Side-chain swaps in a nanobody against a Chloroflexota peptidase

The target was a peptidase from Chloroflexota: MKIPKAFREAMLSHAIENYPNECCGVLSGMDNIATYHYPMENAASSPFRYEFEGKEHIKVIKSIEEHNWDVLCIYHSHTGSEARLSDTDLRLITYPDSYYLIISLKDSDNPDIRAYKVEELTEWTSEAPATYGNPIEEPIDWI

The starting nanobody, numbered sequentially along its chain, was: QVQLQESGGGLVQAGGSLRLSCAASGNIRRIYIMGWYRQAPGKEREFVAAITRFGYTDYADSVKGRFTISRDNAKNTVYLQMNSLKPEDTAVYYCASLGNRYWGQGTQVTVSS

Structure prediction before any mutation:
């Protein structure tokens, strides 16, 4: 997937500004190219998880749909761990077709950003939650 | 592979009420924000209301105070209570799963004067 360097810098600034809490947000896209950066409030206010603020979440999705864009990436930061999806992150997936970007501030002088796709192994039903395979790391083309 | 089915549309006199329902089935994990859009003849489709899994709501200014959106997560069903209906509310109402581009086929609401 292709992401403008300006969005990389904006996401890093967003993560640093929220430290020691996790930050979160969305990148919209078209044809696998990021189109807009939506920094969002972490309603959890936590260094261990994120949650989109509900009214803001609706507004962001409305904006994306109005432009005929896709929800390309869901991003959040880790403040003390590596740039990998946690078991908690996997259980809370709500956009299974999006890329998941993790920004690690474990080494704040050398932040690490990695992207993942998540394979769905079973469907979520009223009787059982979905299960997911190991995340697959995907390349980021910074343009 | 999400199916959205609207019901409850029809003909009503101005000042009357209708309740729309939208039942979701299939791969329901993709349904996190549900809502309603409407399209009158010759006009662009416009936002009406949305609700998140946790009950946060948003409304178009034109329907605030008259329409109420609600959600039954156990049934994966969203309701739109439409009160104080006006002829300008005449449209095809579409249920949507916002962000995933799943749409229902629409239900006609006609408000006569």
């Amino acid at each position: 997937m292709k992401i403008p360097k300006a969005f990389r810098e904006a996401m890093l600034s967003h993560a640093i500004e929220n430290y020691p809490n996790e930050c979160c947000g969305v990148l919209s896209g078209m044809d696998n190219i990021a189109t807009y950066h939506y920094p969002m409030e972490n309603a959890a206010s936590s260094p261990f998880r994120y949650e989109f603020e509900g009214k803001e979440h609706i507004k962001v999705i409305k904006s994306i749909e109005e432009h005929n864009w896709d929800v390309l990436c869901i991003y959040h930061s880790h403040t003390g761990s590596e740039a990998r999806l946690s078991d908690t992150d996997l259980r809370l997936i709500t956009y299974p077709d999006s890329y998941y970007l993790i920004i690690s501030l474990k080494d704040s002088d050398n932040p690490d950003i990695r992207a993942y796709k998540v394979e769905e192994l079973t469907e979520w039903t009223s009787e059982a939650p979905a299960t997911y395979g190991n995340p697959i790391e995907e390349p980021i083309d910074w343009i | 592979q999400v199916q959205l089915q609207e019901s409850g549309g029809g003909l009503v006199q101005a000042g009357g009420s209708l309740r729309l329902s939208c039942a979701a089935s299939g791969n329901i994990r993709r349904i996190y924000i549900m809502g309603w859009y409407r399209q009158a003849p010759g006009k662009e489709r416009e936002f009406v209301a949305a609700i998140t899994r946790f009950g946060y709501t948003d409304y178009a200014d034109s329907v605030k105070g008259r329409f109420t959106i609600s959600r039954d997560n156990a049934k994966n069903t969203v309701y739109l209570q439409m009160n104080s209906l006006k002829p300008e509310d005449t449209a095809v109402y579409y249920c949507a799963s916002l962000g995933n581009r799943y749409w229902g086929q629409g239900t006609q609401v006609t408000v006569s004067s």

Every structure and outcome here reflects a computed view of the interface, not a laboratory measurement.

The first mutant combined R30K in CDR1 with D58N in CDR2 and, as modeled, appeared to impair binding. In the starting nanobody, R30 formed a salt bridge with target D97, while D58 lay against target I58 and paired with target K62. The mutant could not be placed reliably on the target. Shortening one charged side chain and neutralizing the other may have weakened both pairings, but neither swap was tested alone. The starting design remained the current lead.

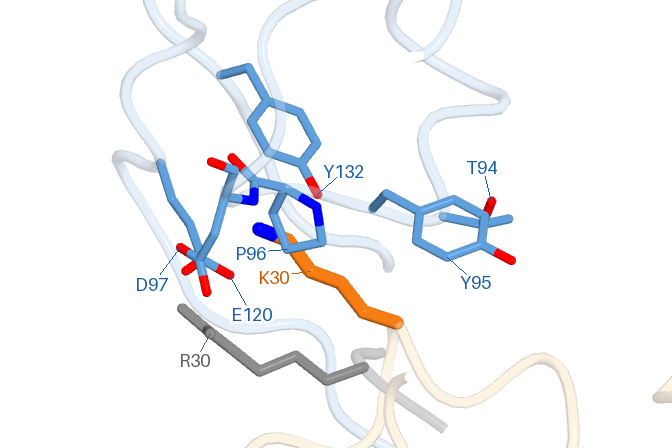
R30K laid onto the earlier pose near target D97 and E120, with the old side chain gray, the new one orange and target residues blue. Only one of the repeated predictions is pictured each time, with dashes for its possible hydrogen bonds; the discussion ignores those that don't recur across predictions.

For Y56S in CDR2, the model estimated that the swap boosted binding. Tyrosine and serine both rested against target G54, so the contacts did not explain the gain, though they suggested that the aromatic ring was dispensable. This mutant became the current lead.

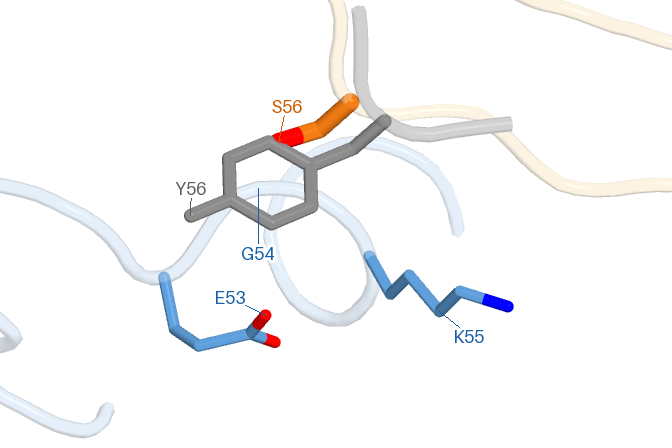
Y56S beside target E53, G54 and K55.

With R29N in CDR1 and R53K in CDR2, predicted binding strength seemed level with the current lead. Binder R29 had made a salt bridge with target E120, leaned on W124, and hydrogen-bonded to Y132 and the I93 backbone. Asparagine made only a hydrogen bond to E120, and binder position 53 lost a faint touch on W124. These arginine contacts were apparently replaceable, but the swaps were not kept.

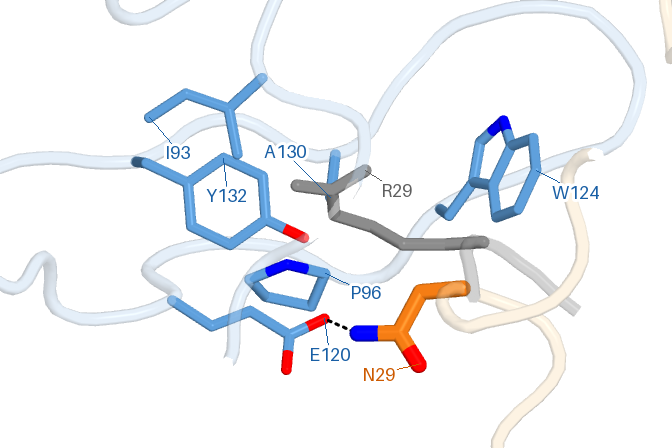
R29N among target I93, E120, W124 and Y132.

With I28T applied in CDR1, binding was predicted to be maintained. Both isoleucine and the smaller, more polar threonine only grazed target W124, so little seemed to depend on this side chain. Binder R30 gained a salt bridge with target E120 without evident benefit, and the current lead stood.

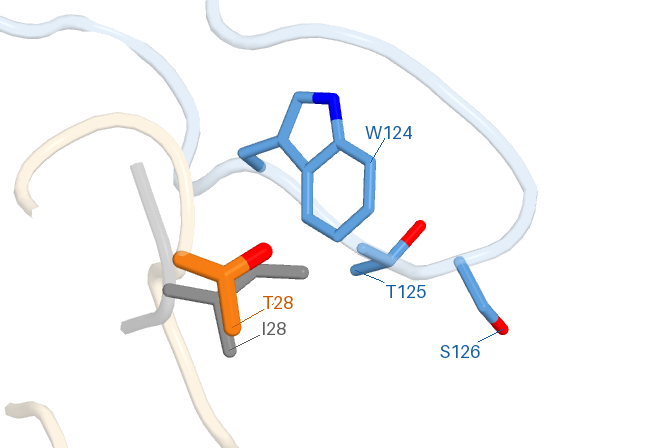
I28T near target W124, T125 and S126.

The mutant carrying D58E in CDR2 and R101K in CDR3 was predicted to bind more tightly than the current lead. Binder D58 had paired with target K62. The longer glutamate paired with K55 instead, stayed against I58 and also reached K59, a plausible fit for an acid beside this lysine-rich helix. Binder R101 had formed a salt bridge with target D70, contacted N68 and hydrogen-bonded to the backbones of N68 and W69. Lysine kept only the bond to W69. The credit could not be divided between the swaps, and both were carried forward.

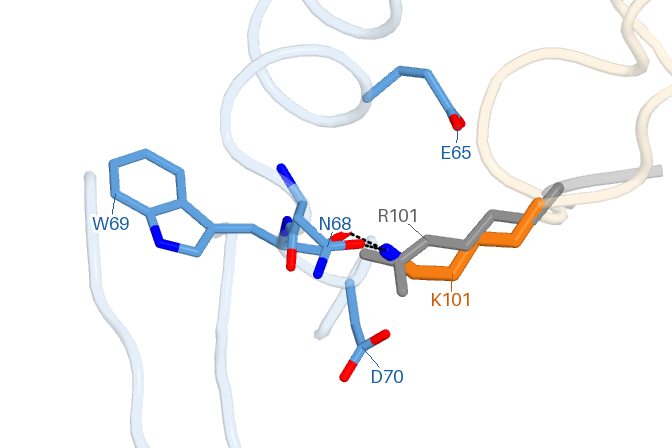
R101K beside target N68, W69 and D70.

I28T was then tried on this new lead, and its predicted effect on binding was neutral. The isoleucine's glancing contact with target W124 disappeared with threonine, again suggesting that this CDR1 position lay at the margin of the interface. The swap was dropped.

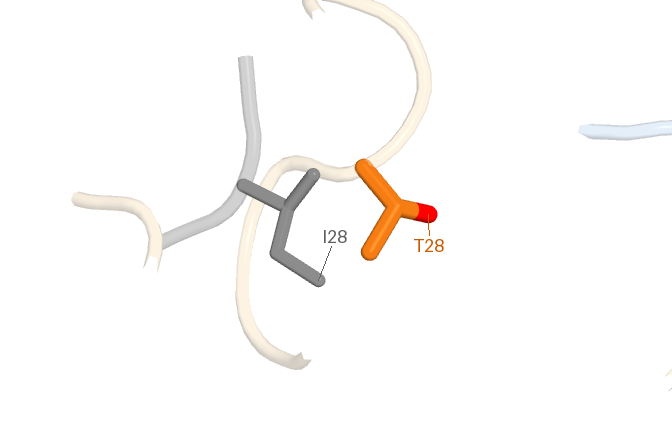
I28T, with no target residue close enough to be drawn.

Next to be modeled was S97A in CDR3, which appeared to leave binding about the same. Neither serine nor alanine held a lasting contact with the target, so removing the hydroxyl probably cost the interface little. Binder K101 came to rest against target D70, but the current lead was retained.

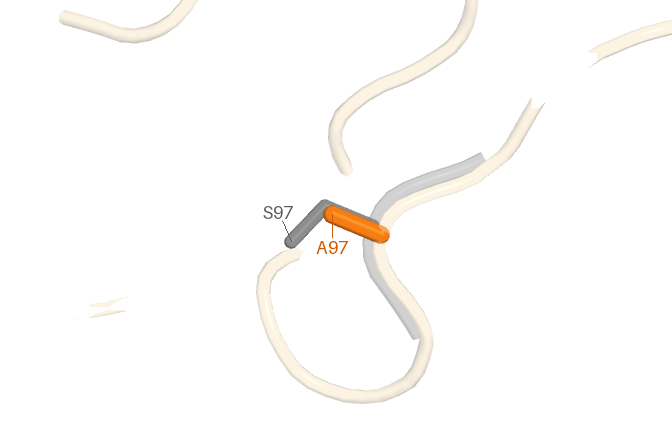
S97A, with no target residue within drawing distance.

For L98V in CDR3, the model estimated that binding was greatly diminished. Leucine had only brushed target I61 and E65, whereas valine lay against K62 and the nanobody shifted on the target. Binder Y32 lost its contact with target T94, and target K55 lost both its backbone hydrogen bond from binder T57 and its salt bridge with binder E58. A seemingly conservative swap to a shorter, beta-branched side chain thus appeared to unsettle the other two loops. It was discarded.

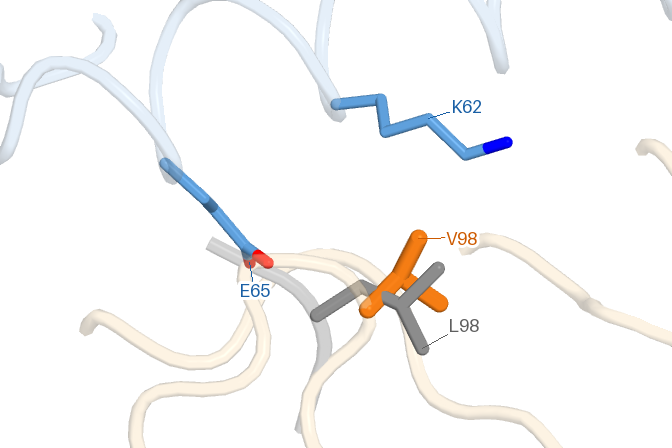
L98V near target K62 and E65, with the old binder laid onto the new pose.

For L98Y at the same position, predicted binding strength seemed far lower than for the current lead. Leucine's light contacts with target I61 and E65 gave way to an equally light one with Y95. So small a change did not explain so large a loss, although the rigid ring may have suited the loop poorly. Leucine stayed.

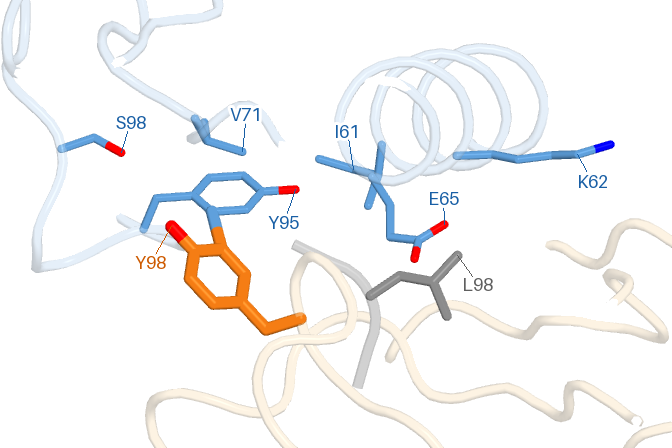
L98Y among target I61, K62, E65 and Y95.

With R30L and I33K applied together in CDR1, binding was expected to be sharply reduced. In the current lead, R30 only skimmed target T94 and E120, while I33 nestled against H57, I58 and I61 on the target helix. The mutant had no dependable modeled position. Putting a charge into that largely hydrophobic patch was a likely cost, but losing the arginine near acidic target residues could also have mattered. Neither swap was kept.

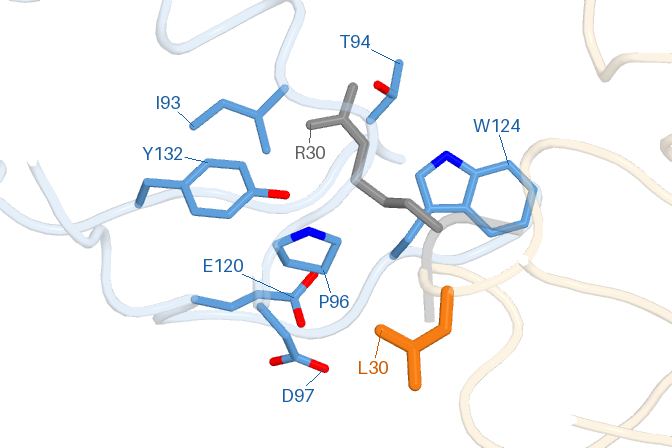
R30L laid onto the earlier pose near target T94, D97 and E120.

The Y32Q mutant, altered in CDR1, was computed to bind more tightly than the current lead. Tyrosine had lain against target H57 and T94. Glutamine contacted T94 and Y95 and added a hydrogen bond to the T94 backbone. Its flexible amide probably matched the exposed backbone of this target loop better than the ring had. This mutant became the current lead.

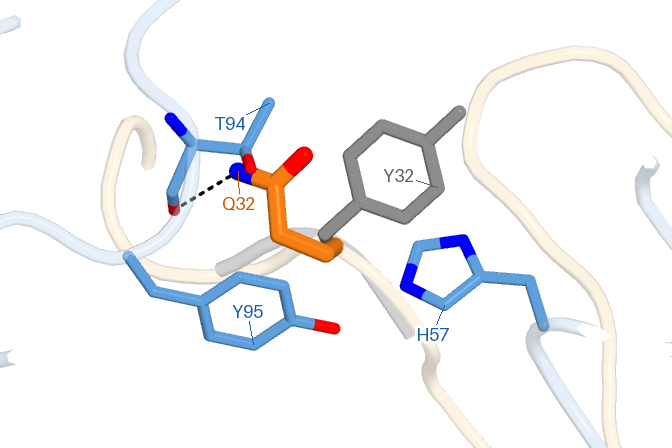
Y32Q beside target H57, T94 and Y95.

For I33F in CDR1, the predicted effect on binding was strongly unfavorable. Isoleucine had fitted against target H57, I58 and I61, and with phenylalanine no trustworthy arrangement of the complex emerged. Greasiness alone was evidently not enough. The patch seemed to require isoleucine's size and shape, a reading also consistent with the earlier mutant containing I33K. The swap was rejected.

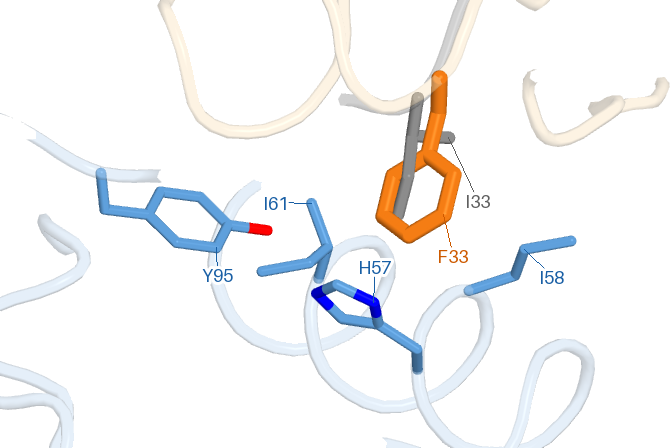
I33F facing target H57, I58 and I61.

L98S and G99N were modeled together in CDR3 and appeared to impair binding severely. In the current lead, L98 rested on target K62, and the G99 backbone hydrogen-bonded to target E65. Both contacts vanished: serine only grazed target Y95, asparagine settled against V71 and Y95, and binder Q32 lost its own contact with Y95. The loop may have needed leucine's bulk, glycine's backbone freedom or both. The current lead was unchanged.

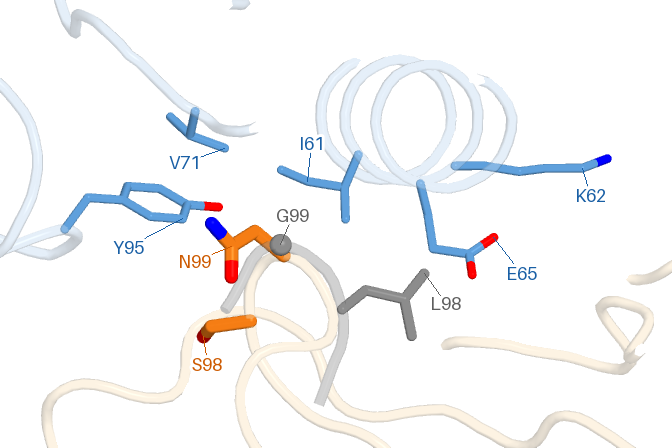
L98S and G99N near target K62, E65, V71 and Y95.

For T52Y in CDR2, the model estimated a steep fall in binding. Threonine had sat against target G54 and I58, and tyrosine kept both while adding H57. Binder S56 gained a contact with target K55, but binder E58 no longer nestled against that lysine, and binder Q32 lost its hydrogen bond to the target T94 backbone. The large ring probably won its extra contact at the expense of the surrounding fit, and it was not carried forward.

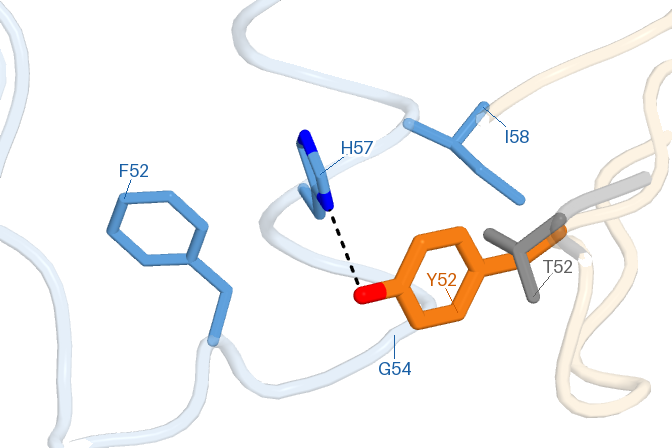
T52Y beside target G54, H57 and I58.

When L98Y was tried on the lead that now carried Q32, predicted binding strength again seemed far lower. Tyrosine traded leucine's contact with target K62 for contacts with I61 and E65. These did not by themselves explain the loss, but the ring had now fared poorly at this CDR3 position in two backgrounds. Leucine was retained.

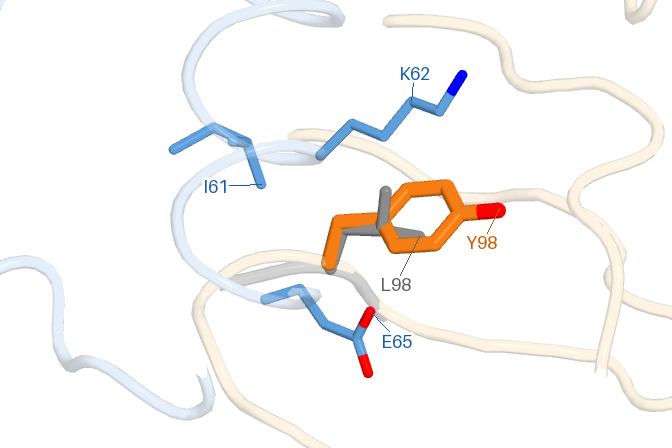
L98Y beside target I61, K62 and E65.

The best design overall carried Y32Q, Y56S, D58E and R101K, and was predicted to bind far better than the start, with a confidently modeled interface: QVQLQESGGGLVQAGGSLRLSCAASGNIRRIQIMGWYRQAPGKEREFVAAITRFGSTEYADSVKGRFTISRDNAKNTVYLQMNSLKPEDTAVYYCASLGNKYWGQGTQVTVSS

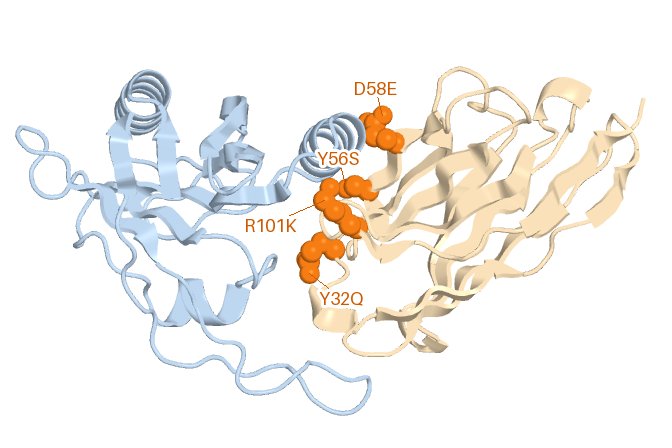
The final complex, with the target pale blue, the binder pale orange and the side chains changed from the start as orange spheres.

Against this target, the predictions favored a close fit along the helix running from G54 to E65. On the binder, that meant isoleucine at 33 against target H57, I58 and I61, compact threonine and serine at 52 and 56 by G54, leucine at 98 alongside framework F47 on K62, and glycine at 99 offering its backbone to E65.

Around that core, they favored polar partners: glutamine at binder 32 for the target T94 backbone and, tested only as a pair, glutamate at 58 for target K55 and K59 with lysine at 101 for the W69 backbone. Binder R30 ended up paired with target D97 and E120 and seemed worth keeping, though it was never swapped alone. Binder positions 28, 29, 53 and 97 tolerated the swaps tried. The predictions argued against aromatic rings at 33, 52 and 98 and against shortening L98, and, less directly, against adding a charge at 33 or removing the one at 58.